Designing a nanobody against a phage tail assembly protein

Our target was a phage tail assembly protein from Campylobacterales, or possibly a single domain of it. The site was mostly helical, with loops alongside, and it mixed hydrophobic methionines and leucines with polar and charged side chains.

The target sequence was: MGNTVKVKVGEKEVEMREPKVRDMRVVGNHQSQGELEVHLIANLTGLTVEELDDLTMKEYAPLQKALMGFQS

The starting nanobody was: QVQLQESGGGLVQAGGSLRLSCAASGNIDSINAMGWYRQAPGKEREFVAGIFSGGTHYADSVKGRFTISRDNAKNTVYLQMNSLKPEDTAVYYCAALVLRELRTYWGQGTQVTVSS

A model of the two together, with the target as the first chain:
């Protein structure tokens, strides 16, 4: 198991895996940056795209922060 | 490719203020998010503040004292640091996430030293 971080999303805690090349290949060649991001986060956390789409922008921001912290 | 250049660090007395700047150049349209991290001697690098598509986010230790902002015309992100404490002493790094490259770009860092 690679690195994971815990992310508070609203009132719950979600684990996000460190992205790997395989994860980018699985999410495919989405046309927009937003669709790419959402599908990647879904793959890394196990949340569905529908669940992510229902988050407020404030609830979503910690997931974006987690992605930034993994990339180096 | 993205290049980041920090500026604005220095020595300041506790209670004082500093404003850090991070100018981005290169393939800036590919940047998804920008932010600031810091690293004190002997400690791990920690998140300070970030600008994301969902808005801004701050570490608890800096909320109410630090403000992150962006000037899109200059492709520059700022960190306004007020009410500085000796605990804020660290090298501050600008970061830019480029998701399509699966990469975060980092600046070289700028030293902030807060004397008591």
């Amino acid at each position: 198991m690679g690195n994971t971080v815990k992310v508070k999303v609203g009132e719950k805690e979600v684990e996000m895996r460190e992205p790997k090349v395989r994860d980018m290949r699985v999410v495919g060649n989405h046309q927009s940056q937003g669709e790419l991001e959402v599908h990647l986060i879904a793959n890394l956390t196990g949340l569905t795209v529908e669940e992510l789409d229902d988050l407020t922008m404030k609830e979503y921001a910690p997931l974006q922060k987690a992605l930034m912290g993994f990339q180096s | 490719q993205v290049q980041l250049q920090e500026s604005g660090g220095g020595l300041v007395q506790a209670g004082g203020s500093l404003r850090l700047s991070c100018a981005a150049s290169g393939n800036i349209d590919s940047i998804n998010a920008m932010g600031w991290y810091r690293q004190a001697p002997g400690k791990e690098r920690e998140f300070v503040a970030g600008i994301f598509s969902g808005g801004t986010h701050y570490a608890d230790s800096v909320k109410g004292r630090f403000t992150i902002s962006r000037d899109n015309a200059k492709n520059t992100v700022y960190l306004q640091m007020n009410s500085l404490k000796p605990e804020d002493t660290a090298v501050y790094y600008c970061a830019a996430l480029v998701l399509r490259e699966l990469r975060t770009y980092w600046g070289q860092g700028t030293q902030v030293t807060v004397s008591s």

Every structure and binding outcome here came from computation, and none was measured. Residues are numbered sequentially along each chain, without an antibody numbering scheme. A script chose the substitutions, always in the nanobody, and applied them to the best design so far, which I will call the reference.

The first trial changed Arg103 to Leu in CDR3, where the arginine's backbone hydrogen-bonded to target Gln71. Predicted affinity for the variant stayed about the same, and the reference was kept. Leucine only grazed Gln71, which suggests that neither that bond nor the positive charge counted for much.

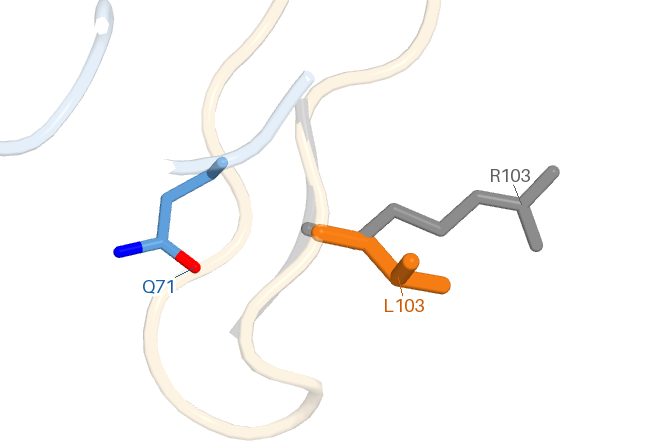
Arg103 to Leu is shown beside target Gln71, with the old side chain gray, the new one orange and target residues blue. Each close-up shows one of several predicted models, with close polar atoms joined by dashes; the description keeps to bonds found in a majority of the models.

The second trial paired Phe52 to Ile in CDR2 with Thr104 to Lys in CDR3. The phenylalanine lay against target Gln64, Lys65 and Met68, while the threonine touched Gln71 and hydrogen-bonded to the backbone of Met68 and Gln71. The variant's computed affinity, set against the reference, came out ahead, and both substitutions were carried forward.

Ile52 now touched target Glu37, Gln64 and Met68 and made a backbone hydrogen bond to Gln64, while Lys104 kept the threonine's hydrogen bonds. Elsewhere, nanobody Ala33 and Phe47 took over from Tyr37 against target Met68, and nanobody His57 replaced Ser53 in bonding to Gln64. The interface seemed to have resettled, though we cannot credit either substitution alone.

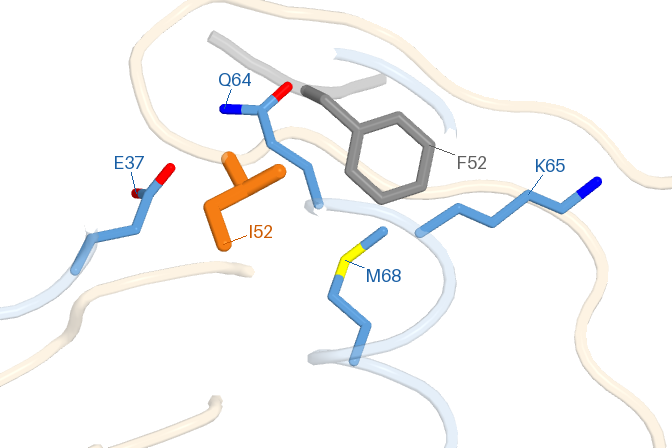
Phe52 to Ile is shown with target Glu37, Gln64, Lys65 and Met68.

Next came His57 to Phe in CDR2. The histidine rested on target Ala61, Gln64, Lys65 and Met68 and hydrogen-bonded to Gln64. Applied to this binder, the substitution was predicted to be detrimental to binding. No reliable pose emerged, but a larger ring unable to hydrogen-bond may have suited this helix face poorly.

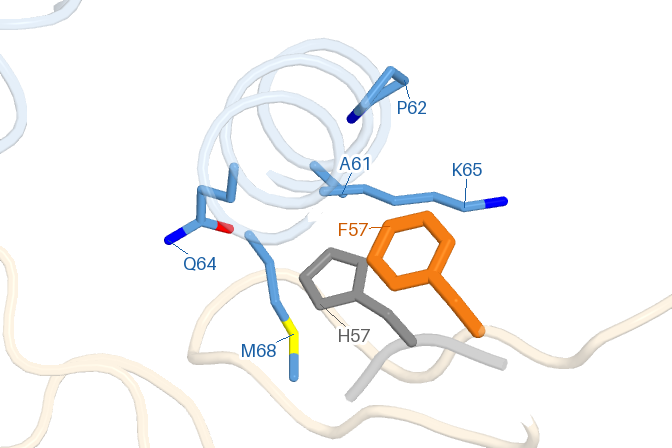
His57 to Phe is shown with target Ala61, Gln64, Lys65 and Met68.

The fourth trial combined Asp29 to Asn in CDR1 with Leu97 to Phe in CDR3. The aspartate just brushed target Gln33, and the leucine leaned on target Met68. Predicted affinity went down, and the variant could not be placed with confidence. Crowding near Met68 is one possibility, but the lost charge was not tested separately.

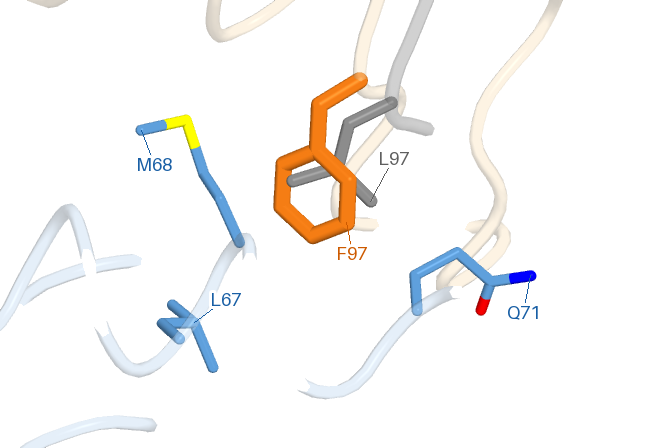
Leu97 to Phe is shown with target Leu67, Met68 and Gln71.

The fifth trial changed Ile52 to Met, at the CDR2 position touching target Glu37, Gln64 and Met68. Against the reference, the modelled affinity came out behind. The pose was uncertain, so I can only suggest that the longer, more flexible chain gained too little packing to pay for being held still.

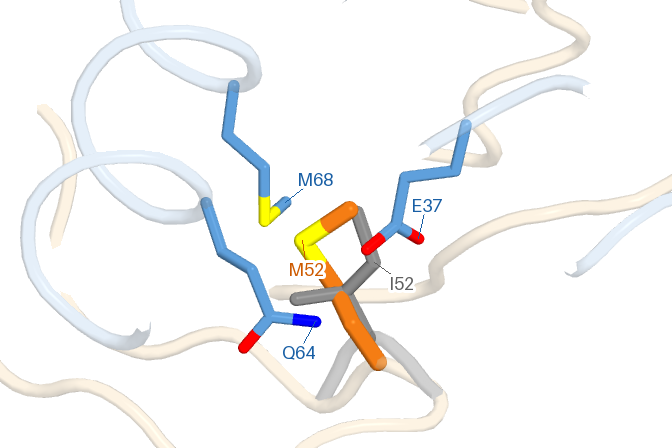
Ile52 to Met is shown with target Glu37, Gln64 and Met68.

The sixth trial changed Ile52 to Leu, starting from those same contacts. This was predicted to harm binding, and it left the pose unresolved. Since leucine matches isoleucine in size but branches farther from the backbone, shape probably mattered here.

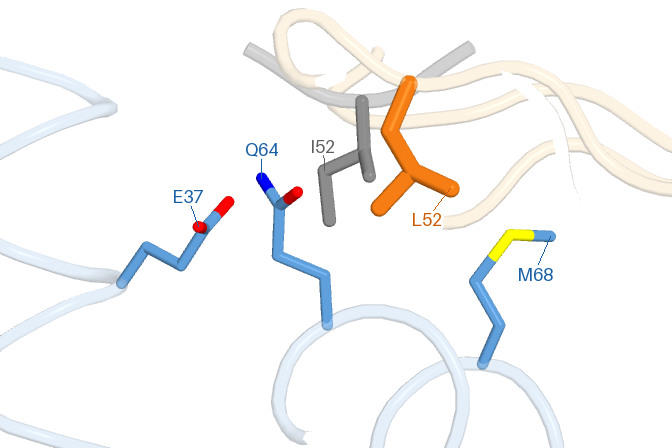
Ile52 to Leu is shown with target Glu37, Gln64 and Met68.

Then came Lys104 to Ala in CDR3, where the lysine hydrogen-bonded to the backbone of target Met68 and Gln71. Predicted affinity fell sharply, with no dependable pose. Backbone carbonyls near a helix end tend to welcome hydrogen-bond donors. Both threonine and lysine could supply one from the side chain, and alanine's inability to do so may explain the drop.

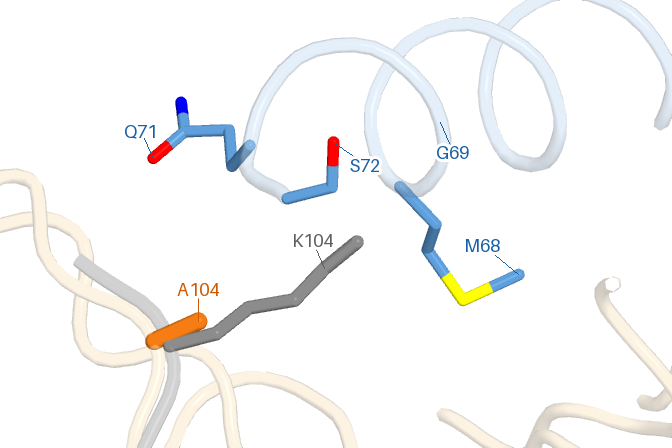
Lys104 to Ala is laid onto the earlier design's pose, near target Met68, Gly69, Gln71 and Ser72.

The eighth trial joined Leu102 to Ser with Lys104 to Asn, both in CDR3. The leucine nestled against target Pro19, Lys20 and Met24, and the lysine made the bonds just described. The variant's computed affinity came out far behind the reference, and its placement was unclear. Serine may have given up hydrophobic contact, and asparagine, although a donor, may have been too short, but we cannot separate their effects.

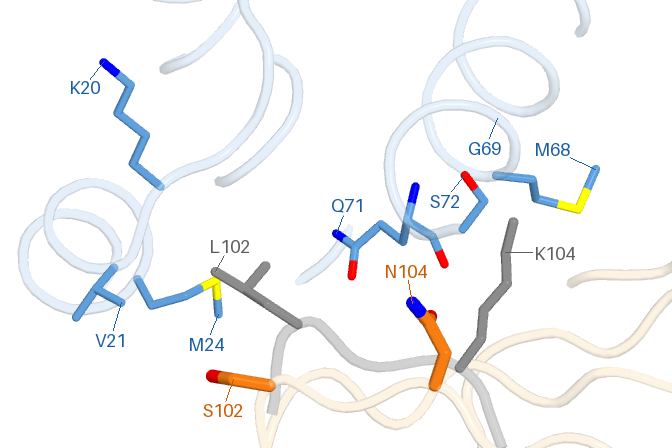
Leu102 to Ser and Lys104 to Asn are laid onto the earlier design's pose, near target Lys20, Met24, Met68 and Gln71.

The ninth trial made Ser53 to Arg and Ala59 to Tyr in CDR2. The serine hydrogen-bonded to target Glu37, and the alanine scarcely reached target Lys65. The pair was predicted to be detrimental to binding. You might expect arginine to suit a glutamate, but either bulky newcomer could have lacked room, and there was no trustworthy pose to tell us.

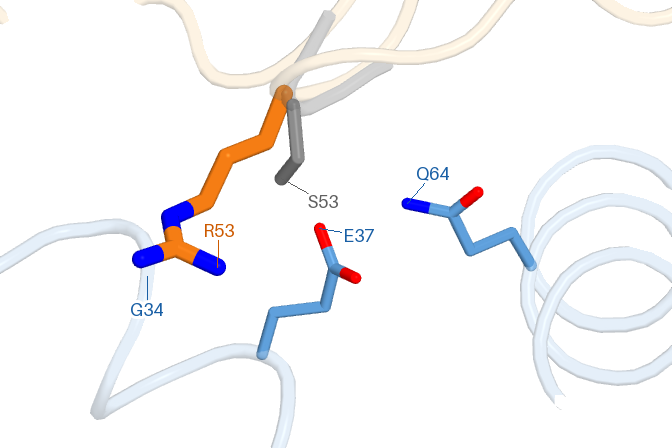
Ser53 to Arg is shown with target Gly34, Glu37 and Gln64.

The tenth trial combined Ile52 to Met with Gly55 to Asn, also in CDR2. The isoleucine touched target Glu37, Gln64 and Met68, while the glycine had no lasting contact. Predicted affinity went up greatly, and this became the reference.

Met52 kept the isoleucine's contacts. Asn55 lay against target Met57 and Gln64, hydrogen-bonding to Gln64 and to the backbone of Met57. Remember that methionine alone had done worse on the same reference. The gain therefore points to Asn55, at least alongside Met52, and its amide probably gave the loop a new anchor.

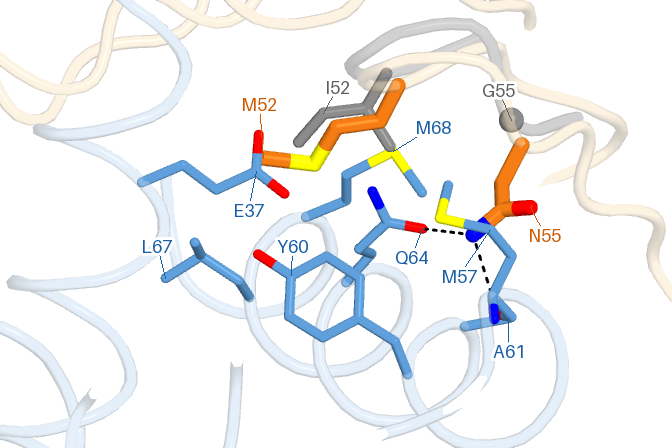
Ile52 to Met and Gly55 to Asn are shown with target Glu37, Met57, Gln64 and Met68.

Next was His57 to Leu in CDR2. The histidine now touched target Ala61, Gln64 and Met68, still hydrogen-bonding to Gln64. The variant's modelled affinity came out ahead, and it became the reference.

Leucine sat against target Ala61 and Gln64 without the hydrogen bond. In the nanobody framework, Phe47 gained contact with target Met68 and Asp60 formed a salt bridge with target Lys65, although nanobody Lys63 also approached that positive charge. Given phenylalanine's earlier result, fit seemed more important here than the hydrogen bond, and removing the ring may have let the framework settle closer.

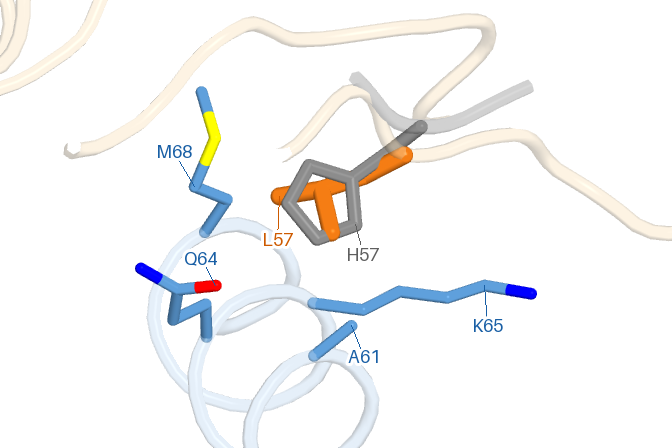
His57 to Leu is shown with target Ala61, Gln64, Lys65 and Met68.

The twelfth trial changed Gly35 to Lys in CDR1, where the glycine made only glancing contact with target Met68. This was predicted to be severely detrimental to binding, and no convincing pose was found. A long, charged chain probably had no room beside the methionine, so a position with little contact is not necessarily free to grow.

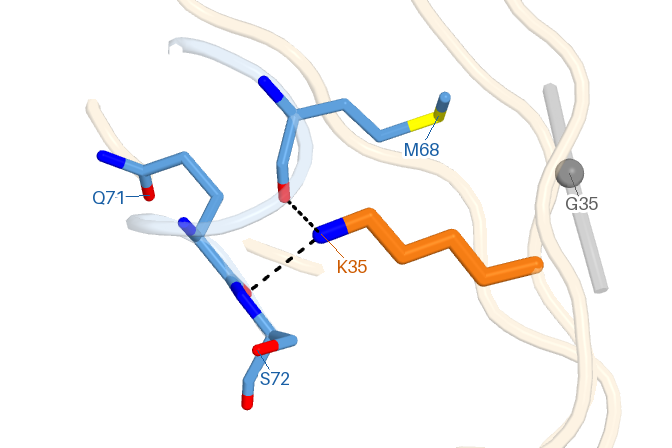
Gly35 to Lys is shown with target Met68, Gln71 and Ser72.

The thirteenth trial paired Ser53 to Asp with Leu57 to Val in CDR2. The serine bonded to target Glu37, and the leucine touched target Ala61 and Gln64. Predicted affinity dropped steeply, leaving the pose in doubt. Aspartate could have repelled Glu37, and valine could have fallen short of the helix, but neither was tried alone.

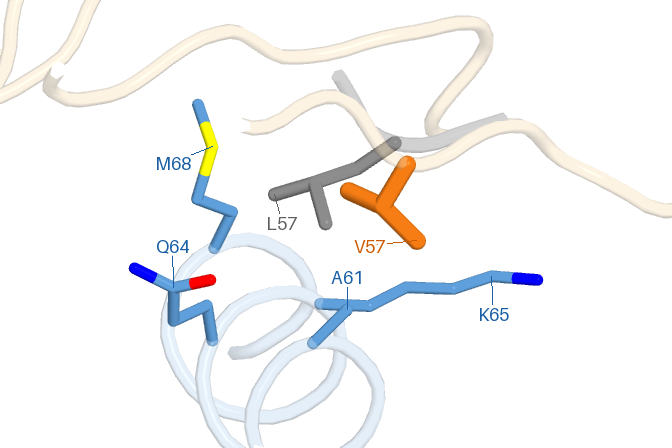
Leu57 to Val is laid onto the earlier design's pose, near target Ala61, Gln64, Lys65 and Met68.

Then came Lys104 to Leu. In this reference, the CDR3 lysine hydrogen-bonded to the backbone of target Met68 and Phe70 and touched Ser72. The computed affinity came out far behind, without a reliable pose. Together with the alanine result, this suggested that bulk could not stand in for a polar tip.

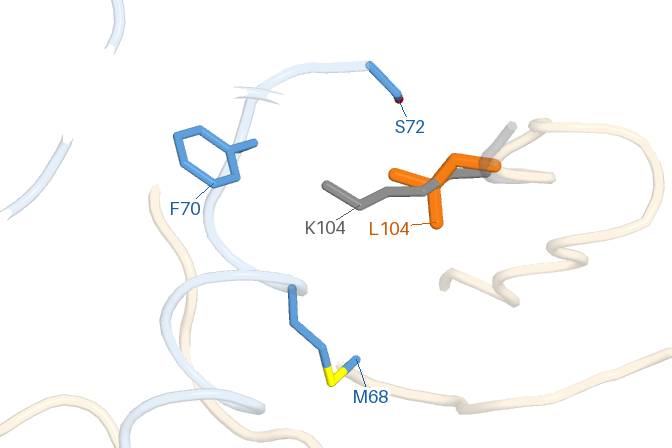
Lys104 to Leu is laid onto the earlier design's pose, near target Met68, Phe70 and Ser72.

The fifteenth trial made Ser53 to Ile in CDR2 and Leu99 to Tyr in CDR3. The serine bonded to target Glu37, and the leucine lay among target Leu36, Glu37 and Leu67. Together they were predicted to be highly detrimental to binding.

Tyr99 kept the leucine's contacts, reached target Leu40 and hydrogen-bonded to Glu37. Ile53 touched target Gln33 and made a backbone bond to Gln64. However, the serine's bond was gone, nanobody Met52 lost its Glu37 contact and Gln64 bond, and nanobody Ala33 came away from Met68. The new contacts may have displaced better ones.

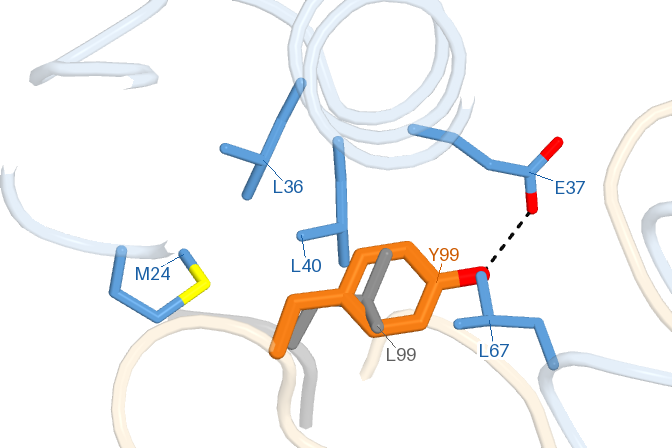
Leu99 to Tyr is shown with target Met24, Leu36, Glu37, Leu40 and Leu67.

The sixteenth trial combined Leu57 to Tyr in CDR2 with Leu99 to Ile in CDR3. The first leucine touched target Ala61 and Gln64, and the second touched Leu36, Glu37 and Leu67. Predicted affinity went down a long way.

Tyr57 added contact with target Lys65 and a hydrogen bond to Gln64, but the framework contacts that had arrived with Leu57 disappeared, including the salt bridge. Ile99 traded target Leu67 for Met24. This fitted the idea that a ring at 57 held the framework away, although either substitution could have been responsible.

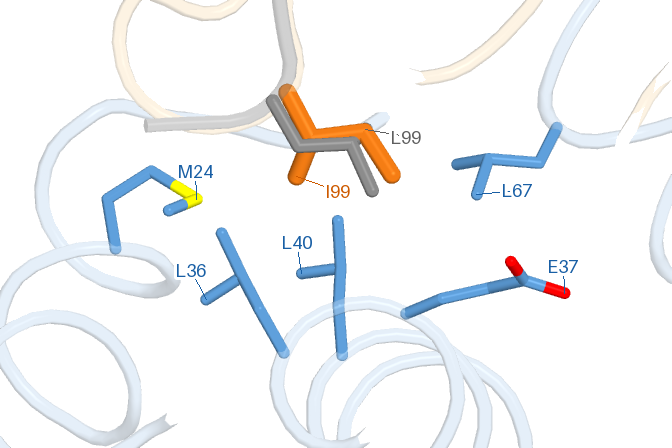
Leu99 to Ile is shown with target Met24, Leu36, Glu37, Leu40 and Leu67.

The best design overall came from the eleventh trial, carrying Phe52 to Met, Gly55 to Asn, His57 to Leu and Thr104 to Lys. It was predicted to bind far better than the start, with a confidently modelled interface.

Its sequence was: QVQLQESGGGLVQAGGSLRLSCAASGNIDSINAMGWYRQAPGKEREFVAGIMSGNTLYADSVKGRFTISRDNAKNTVYLQMNSLKPEDTAVYYCAALVLRELRKYWGQGTQVTVSS

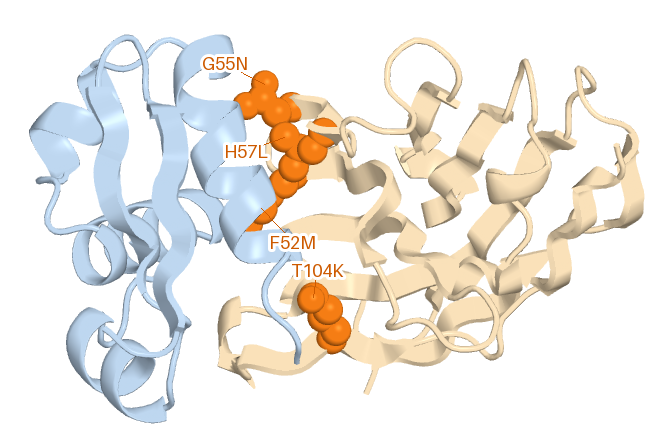
The whole final complex is shown with the target pale blue, the binder pale orange and side chains that differ from the start as orange spheres.

So what did this target want? The predictions favored a CDR2 fitted along the target helix bearing Ala61, Gln64 and Met68. On the nanobody, that meant a hydrogen-bonding asparagine at 55, a leucine at 57 and a hydrophobic residue at 52, where methionine was favored only together with Asn55. Ser53 offered a small donor to target Glu37, while framework Phe47 and Asp60 met target Lys65. In CDR3, the favored design kept Leu99 against target Leu36 and Leu67, Leu102 against target Pro19 and Met24, and Lys104 bonding to the target's backbone.

The predictions argued against alanine or leucine at nanobody position 104, lysine at 35, leucine at 52 and phenylalanine at 57. They also discouraged replacing Ser53, Leu97, Leu99 or Leu102, though only on the evidence of paired substitutions. Above all, they favored adding a contact where none had been, while preserving the fit around it.